Reading a Binding Site Edit by Edit: A Minibinder on Isopenicillin N Epimerase

The residue to look at first on this target is a methionine in a surface loop. Its side chain is long, flexible and oily, the kind of group that flat, greasy partners can cover, yet acidic residues sit close by in the same region. A binder here has to satisfy both characters at once. The target is isopenicillin N epimerase from Mesangiospermae, and the chain used may be only one domain of it. The binder is a small designed protein of 94 residues. Every structure and every binding outcome below is computed by a model; none has been measured.

Target sequence: MVVEMAEMLVKAWGTELGTPPEMCSSMAMVGMPACLGISGNSDALKLRTHLRVLFKVEVPIYYRAPLEGEVNPITGYARISHQVYNTVEDYYRFQDAIIKLL

Starting design: HPRRFFFAIRLSRRDRRFARRLLRRLRRGRLSPRRFLRRFFRRFRRGQLPPNGFEQTGSLRRVEPVSSPDFRLRVRTFVDDDGVVYSEFTIRVQ

Computed backbone of the complex, before any changes:
Amino acid sequence: MVVEMAEMLVKAWGTELGTPPEMCSSMAMVGMPACLGISGNSDALKLRTHLRVLFKVEVPIYYRAPLEGEVNPITGYARISHQVYNTVEDYYRFQDAIIKLL
Amino acid sequence: HPRRFFFAIRLSRRDRRFARRLLRRLRRGRLSPRRFLRRFFRRFRRGQLPPNGFEQTGSLRRVEPVSSPDFRLRVRTFVDDDGVVYSEFTIRVQ
């Protein structure tokens, strides 16, 4: 379930998985839309807090610092765990919360 | 096909030795980026990702960057609050 739903999210957002699918047995690193403007660890923490406070969605958010010369990098990733995201509805609630923040 | 990767995994001492040897071969041009990724992902396809995510505020020690026209890699080591050591991989492929 986690890999299939994570692939749905990256398709919807035009991003990529940070973890290759063969490593996604119980969790995935899901690339976040660029328009969220994650440019540092503090931005990632703020997004996590906003999702928890405003939408009751608990999800760790991580900053991926761009590699030198990287064009159009993905800078924000959500860590989706099957232990927390174990129904299709959990994923849609997360997706809807992100859409409302765009 | 994904062109960017970002993850952290817990590596045993033996796993770290394997990863360092693989990175050395990549750096010396004796291993292509595609072969490196295939061998790495196959070796760690059941790797232990941090259960609570990886903490980017822990102790950080940079391992080594690897760069070529079609492959960029950064490996950082961090220690979580429980003293568990993780290796963070940031990758860009062509």

The methionine is M23 of the target. Around it lie the loop residues E16 to P20, E22 and S25, then a strand with M27, A28 and M29, the tyrosines Y62 and Y63, the stretch R64 to E70, and finally Y77 and R79. The starting binder lays its first strand across this surface. F7 covers T19 and M23, F5 covers G18 and P20, and F6 pairs backbone to backbone with G18 while its ring sits among M29, Y62, Y63, R64 and Y77. R4 forms salt bridges with E16 and E70. Helix 2 adds F41 against P20 and M23, the loop after it adds L49 on M27, and strands 3 and 4 run along R64 to E70. Each design below changes the best design so far, and an edit is kept only if the prediction improves.

We begin in the loop after helix 2, with R45L. R45L binding outlook: likely negative, by a plain margin. In the starting design, R45 lightly touches the target's E22 and M23; L45 keeps only a light touch on M23. Arginine is positive and E22 is negative, so the loss of that attraction may be the cost. The starting design remains the best so far.

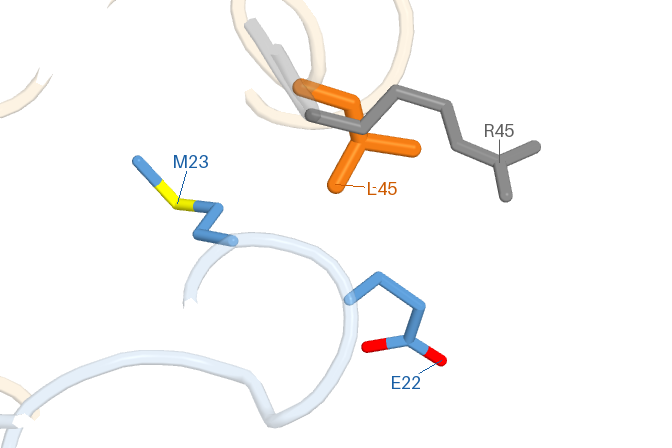
Close-up of R45L, with the old side chain in gray, the new one in orange and target residues E22 and M23 in blue. Dashes in these pictures mark polar contacts in a single prediction; only those that persist from model to model count as bonds in the text.

Next is F5Y, on strand 1. The modeled complex suggests that F5Y, versus the best design so far, hardly changes binding to the target. Y5 still covers G18 and P20, and the binder's backbone at this position gains a hydrogen bond to R64. Tyrosine is phenylalanine plus a hydroxyl, so the greasy ring contact probably survives intact. The edit is not carried forward.

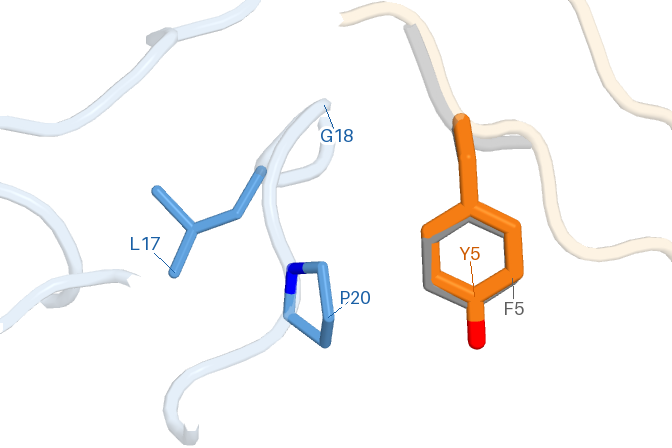
Close-up of F5Y beside target residues L17, G18 and P20.

Two residues along the same strand comes F7L. The binder bearing F7L is predicted to underperform the best design so far, and by a wide margin. F7 rests its ring on T19 and M23, while the model finds no settled placement for L7. Leucine is also greasy but smaller and without a ring, so it may fill this spot poorly. The starting design stays in place.

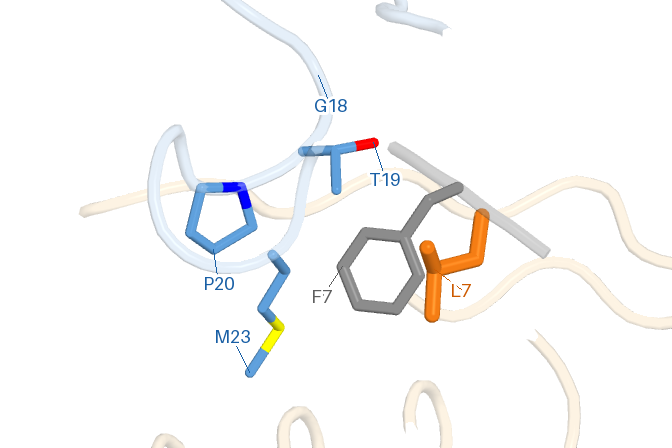
Close-up of F7L beside target residues G18, T19, P20 and M23.

R4Y removes a charged residue from strand 1. The interface with the target after R4Y is plausibly about as stable as before. R4 gives up its salt bridges with E16 and E70 and its contacts with N72, P73 and I74; Y4 lies on L67 and E70 instead. The whole binder shifts, and on strand 4 I91 loses its backbone hydrogen bond to R64. Perhaps the new ring contacts offset the lost charge pairs. The edit is not kept.

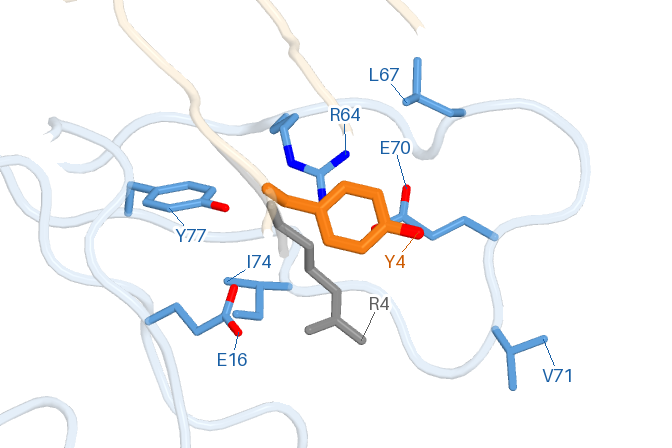
Close-up of R4Y beside target residues E16, R64, L67, E70, V71, I74 and Y77.

The next design combines R4S/F5Y/P50F, the first two on strand 1 and the third in the loop after helix 2. One would expect the R4S/F5Y/P50F variant, compared with the best design so far, to bind the target more tightly. S4 makes only light contacts where R4 made salt bridges, and Y5 covers T19 and P20. F50 gains most: P50 merely brushed R79, whereas F50 covers T19, M27, M29 and R79, and its backbone bonds to R79. A large greasy ring suits the methionines, but the binder also shifts, and this design alone cannot divide the credit. All of these edits are carried forward.

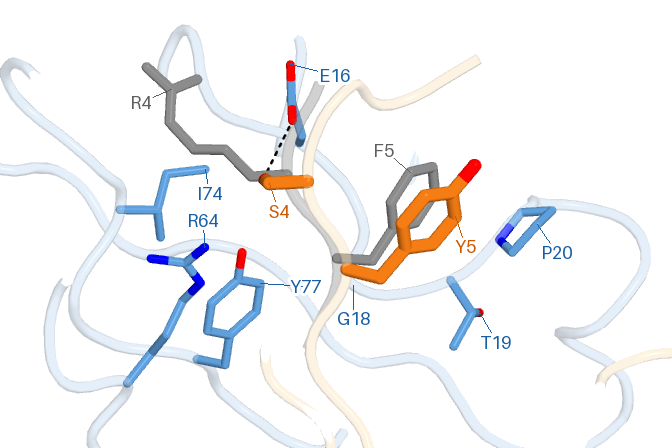
Close-up of R4S and F5Y beside target residues E16, G18, T19, P20, R64, I74 and Y77.

S4F puts a ring where the small serine now sits. S4F binding outlook: likely neutral. S4 touches several residues lightly, among them E16 and Y77; F4 rests on L67 and E70. Elsewhere R3 gains contact with E16 and F41 with E22, but I91 loses its backbone bond to R64 and R92 its contact with E70. Gains and losses may simply balance. Serine stays.

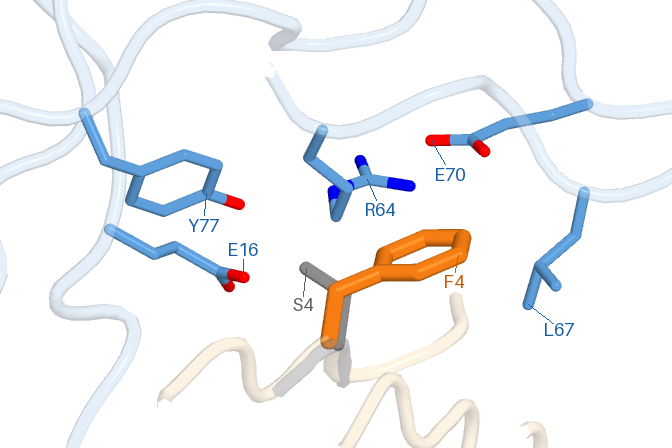
Close-up of S4F beside target residues E16, R64, L67, E70 and Y77.

On strand 3, R72G strips a side chain away altogether. The modeled complex suggests that R72G, versus the best design so far, leaves binding to the target about the same. R72 covers L67 and its side chain hydrogen-bonds to the backbone of E68; G72 only grazes L67. R45 meanwhile settles on E22. The contact made by R72 looks real in the model but may contribute little on balance. R72 is retained.

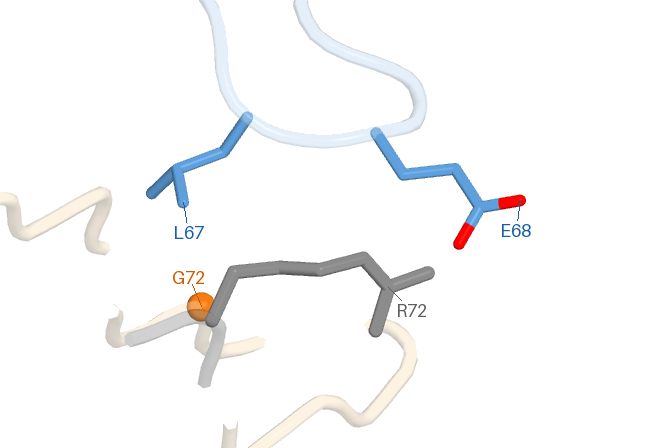
Close-up of R72G beside target residues L67 and E68.

R92M, on strand 4, swaps a positive side chain for a neutral, oily one. The binder bearing R92M is predicted to perform much like the best design so far. Both R92 and M92 lie against E70. Around them, F41 and R45 gain contact with E22, while Q56 leaves Y62 and I91 loses its bond to R64. The positive charge facing E70 therefore seems dispensable here. Nothing is carried forward.

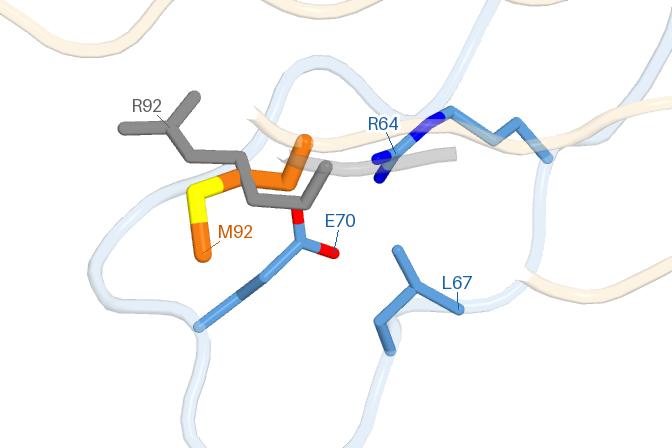
Close-up of R92M beside target residues R64, L67 and E70.

The next design makes F6D/L49I/Q56L together, one edit on strand 1 and two in loops. The interface with the target after F6D/L49I/Q56L is plausibly far less stable. Beforehand F6 pairs with G18 and sits among M29, Y62, R64 and Y77, L49 covers T19 and M23, and Q56 covers Y62 and bonds to the backbone of Y63. Afterwards none of the new residues has a settled placement. A negative charge in the greasy pocket of F6 is a plausible culprit, but the edits come together, so blame stays shared. The previous design stands.

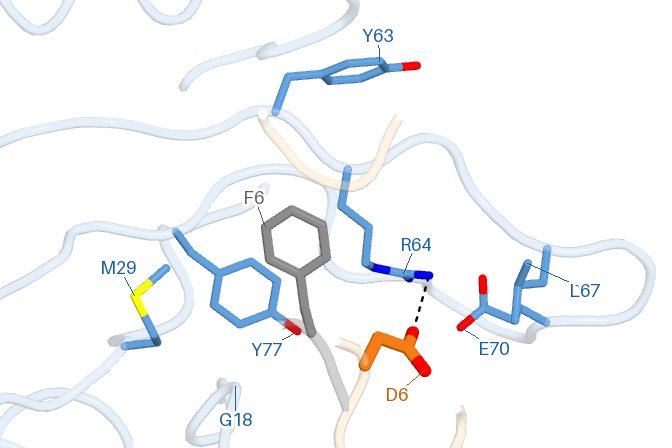
Close-up of F6D beside target residues G18, M29, Y63, R64, L67, E70 and Y77.

P65E is on strand 2, away from the interface. One would expect the P65E variant, compared with the best design so far, to bind the target more tightly. Neither P65 nor E65 has a steady contact with the target. In the model L49 reaches M27, A28 and M29, while Q56 loses Y62 and Y63. The contacts do not say how an edit at a distance brings the improvement, so the cause stays open. P65E joins the best design.

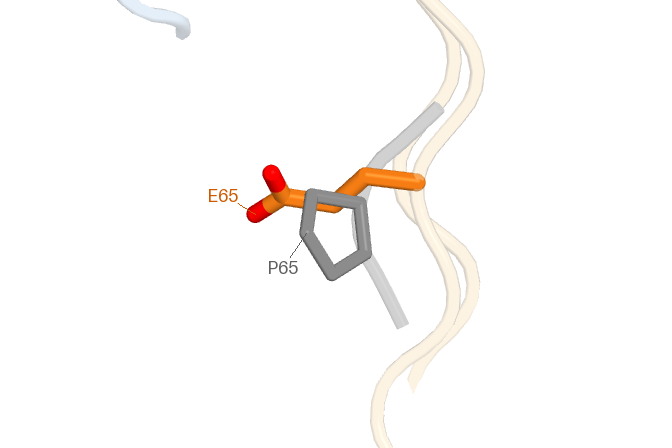
Close-up of P65E, where no target residue is close enough to be drawn.

Strand 4 is edited again, this time with R92E. R92E binding outlook: likely positive. The side chain still lies against E70, but now a negative group faces a negative group, which ought to be unfavorable. Elsewhere the side chain of R3 bonds to the backbone of L17, and Q56 returns to Y62 and the backbone of Y63. Those gains may outweigh the local clash of charge, although the contacts do not prove it. R92E is carried forward.

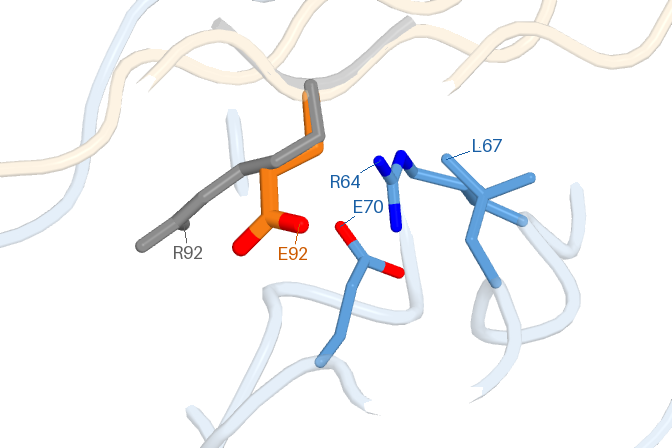
Close-up of R92E beside target residues R64, L67 and E70.

Now comes Y5F/F44Y/R45N, spanning strand 1, helix 2 and the loop after it. The modeled complex suggests that Y5F/F44Y/R45N, versus the best design so far, greatly loosens binding to the target. F5 keeps the contacts of Y5 with G18, T19 and P20. Y44 and N45 lose the light touches F44 and R45 had near M23, and F7, though unedited, comes away from T19 and M23. That last loss may matter most, but which edit causes it cannot be told. The best design is unchanged.

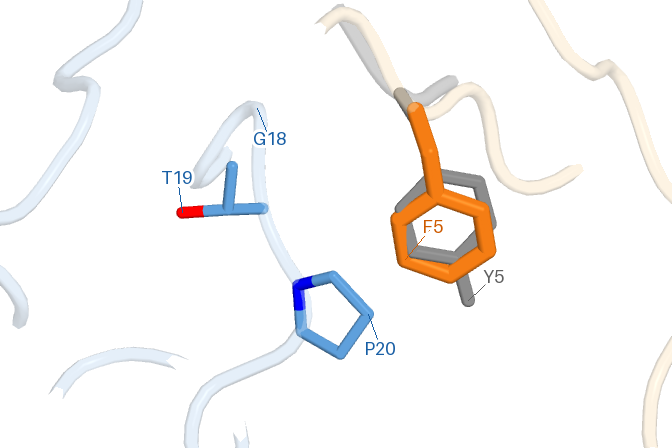
Close-up of Y5F beside target residues G18, T19 and P20.

T90F enlarges a residue on strand 4. The binder bearing T90F is predicted to underperform the best design so far by a wide margin. F90 covers R64 and L67 just as T90 does. Its neighbors fare worse: R74 loses its bond to the backbone of P66, I91 its backbone bond to R64, and E92 its contact with E70. The bulk of the ring may push this edge of the binder out of place. Threonine stays.

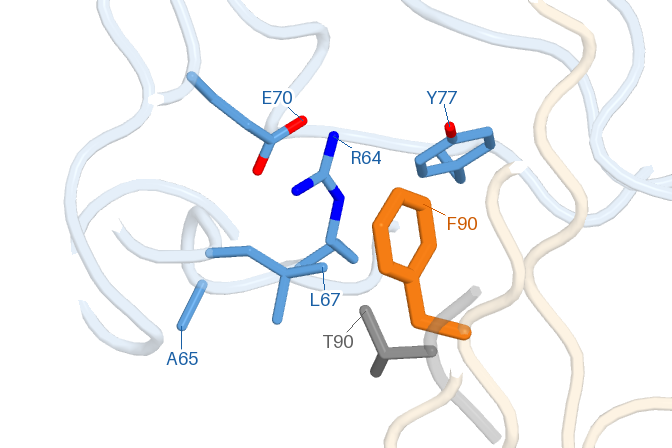
Close-up of T90F beside target residues R64, A65, L67, E70 and Y77.

H1R/F7Y/F44W changes the loop at the start of the chain, strand 1 and helix 2. The interface with the target after H1R/F7Y/F44W is plausibly far less stable. Y7 moves off M23 and onto P20, still touching T19. R1 and W44 have no steady contact, and R3 loses its bond to the backbone of L17. The added hydroxyl on Y7 may sit badly against oily M23, though the other edits could share the blame. None is kept.

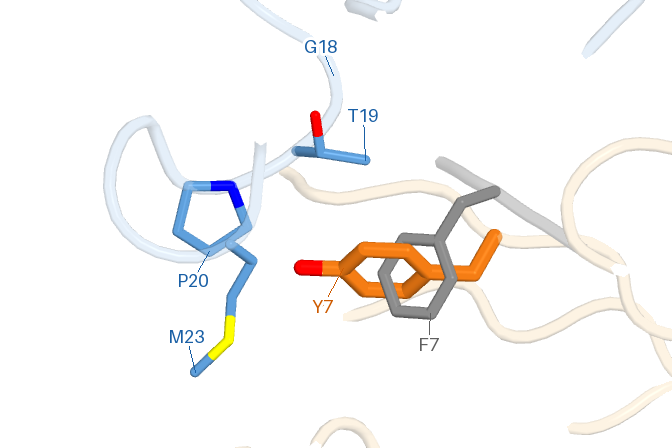
Close-up of F7Y beside target residues G18, T19, P20 and M23.

F7H tests the same strand position on its own. One would expect the F7H variant, compared with the best design so far, to bind the target much more weakly. F7 covers T19 and M23; H7 only grazes T19. The binder shifts, and F6 loses both Y62 and Y63. Histidine has a ring, but a smaller and more polar one, which probably suits methionine less well. Phenylalanine remains.

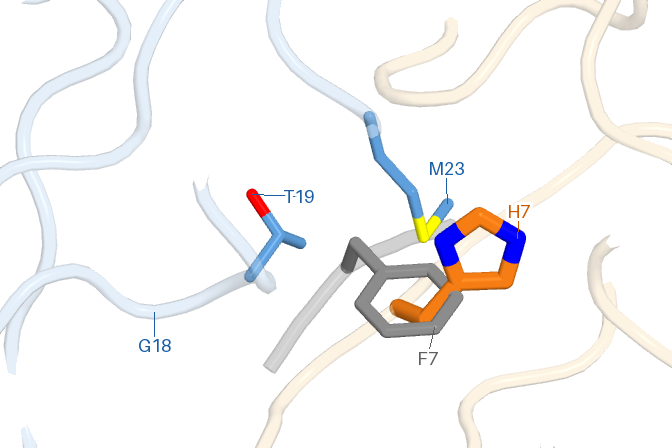
Close-up of F7H beside target residues G18, T19 and M23.

S4T adds a single methyl group on strand 1. S4T binding outlook: likely negative, and strongly so. Yet T4 grazes the same target residues as S4, including E16, E70 and Y77. Farther away, L49 leaves M29, I91 loses its bond to R64 and E92 its contact with E70. These contacts do not explain so large a predicted drop, particularly as the far bulkier S4F comes out neutral in an earlier background. Serine is kept.

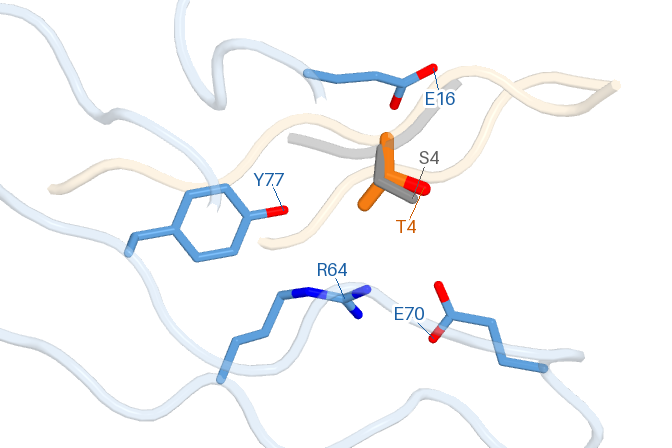
Close-up of S4T beside target residues E16, R64, E70 and Y77.

In the loop near the tyrosines, Q56L replaces a polar side chain with a greasy one. The modeled complex suggests that Q56L, versus the best design so far, loosens binding to the target. Q56 covers Y62, and its side chain bonds to the backbone of Y63; L56 has no steady contact. Its neighbor T57 also leaves N41. Leucine cannot form the hydrogen bond, which may be much of the cost. Glutamine stays.

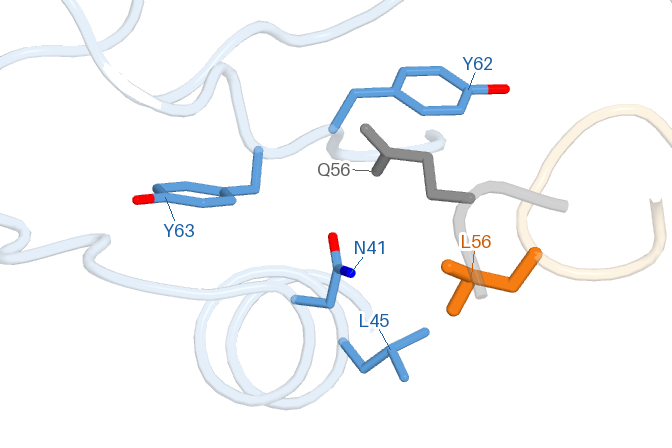
Close-up of Q56L beside target residues N41, L45, Y62 and Y63.

F44I sits on helix 2, near M23. The binder bearing F44I is predicted to underperform the best design so far by a wide margin. Locally this is surprising, because F44 only grazes M23 while I44 covers it properly. The losses lie elsewhere: Y5 leaves T19, F6 leaves Y62 and L49 leaves A28. The contacts do not show why, and the lesson is that one added contact does not guarantee a better design. F44 stays.

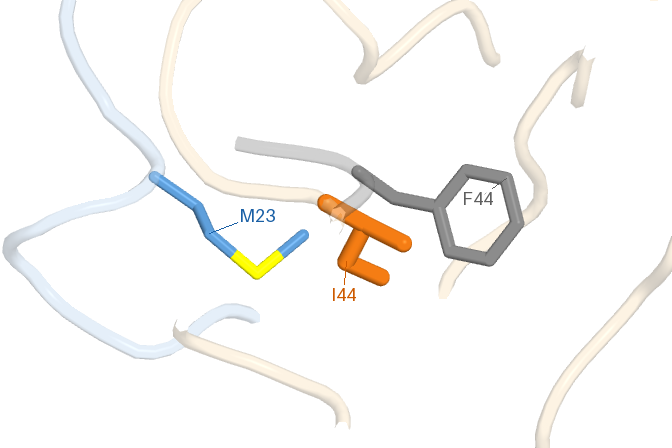
Close-up of F44I beside target residue M23.

F50P reverses an earlier edit in the loop after helix 2. The interface with the target after F50P is plausibly less stable. F50 covers M29 and Y62, and P50 loses both, although the backbone bond to R79 survives. L49 also leaves T19 and A28. The missing ring is a likely reason, and because this edit stands alone, it supports F50 as a useful part of the earlier combination. F50 is kept.

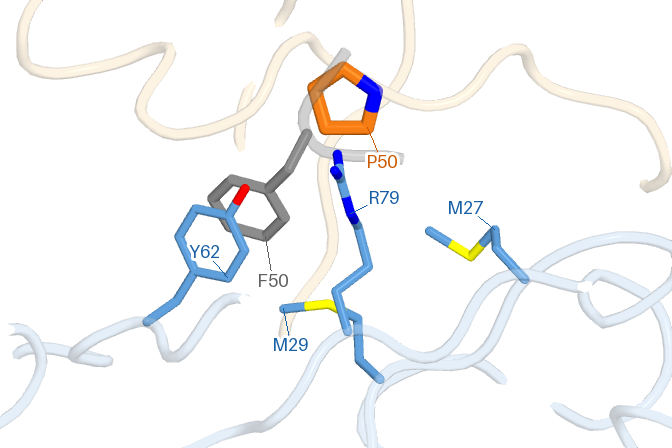
Close-up of F50P beside target residues M27, M29, Y62 and R79.

The best design overall is therefore the one carrying R4S/F5Y/P50F/P65E/R92E, predicted to bind far better than the starting design.

Final design: HPRSYFFAIRLSRRDRRFARRLLRRLRRGRLSPRRFLRRFFRRFRRGQLFPNGFEQTGSLRRVEEVSSPDFRLRVRTFVDDDGVVYSEFTIEVQ

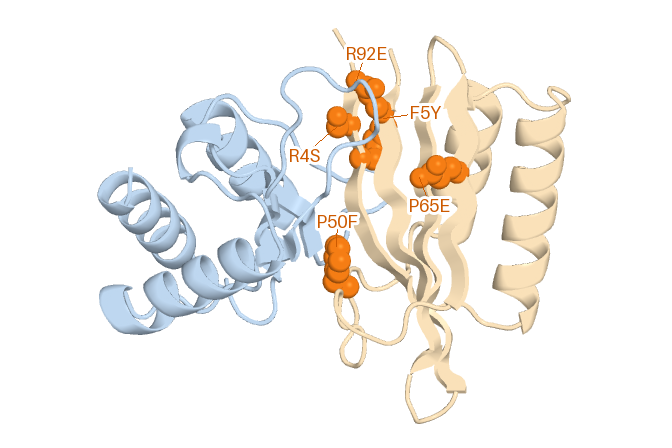
The whole final complex, with the target in pale blue, the binder in pale orange and the side chains that differ from the start as orange spheres.

What, then, does this target want from a binder? The predictions favor a strand lying along G18 to P20 with phenylalanine at position 7, facing T19 and M23. Leucine and histidine there each look far worse, and tyrosine does too, though only in company with other edits. Position 6 holds a phenylalanine among Y62, Y63 and Y77; a negative charge there is best avoided, with the caution that it was tried only in a combination. Position 5 appears to accept either phenylalanine or tyrosine.

In the loop after helix 2, the predictions favor a large aromatic at position 50, against M29 and Y62, beside a greasy L49 on the strand methionines. They also favor a polar side chain at position 56 that can reach the backbone of Y63, and a positive one at position 45 near E22. On helix 2, F44 is best left alone, even though its own contact is slight.

Along the edge facing R64 to E70, a small T90 looks better than a bulky ring. R72 seems dispensable on its own, and position 92 does not need a positive charge, with glutamate favored despite the nearby E70. At position 4, serine serves well and threonine poorly, for reasons the contacts leave unclear. P65E helps without touching the target at all. So the predictions favor protecting the greasy core first, then testing the edges one edit at a time, without assuming that a new contact or a matched charge means tighter binding.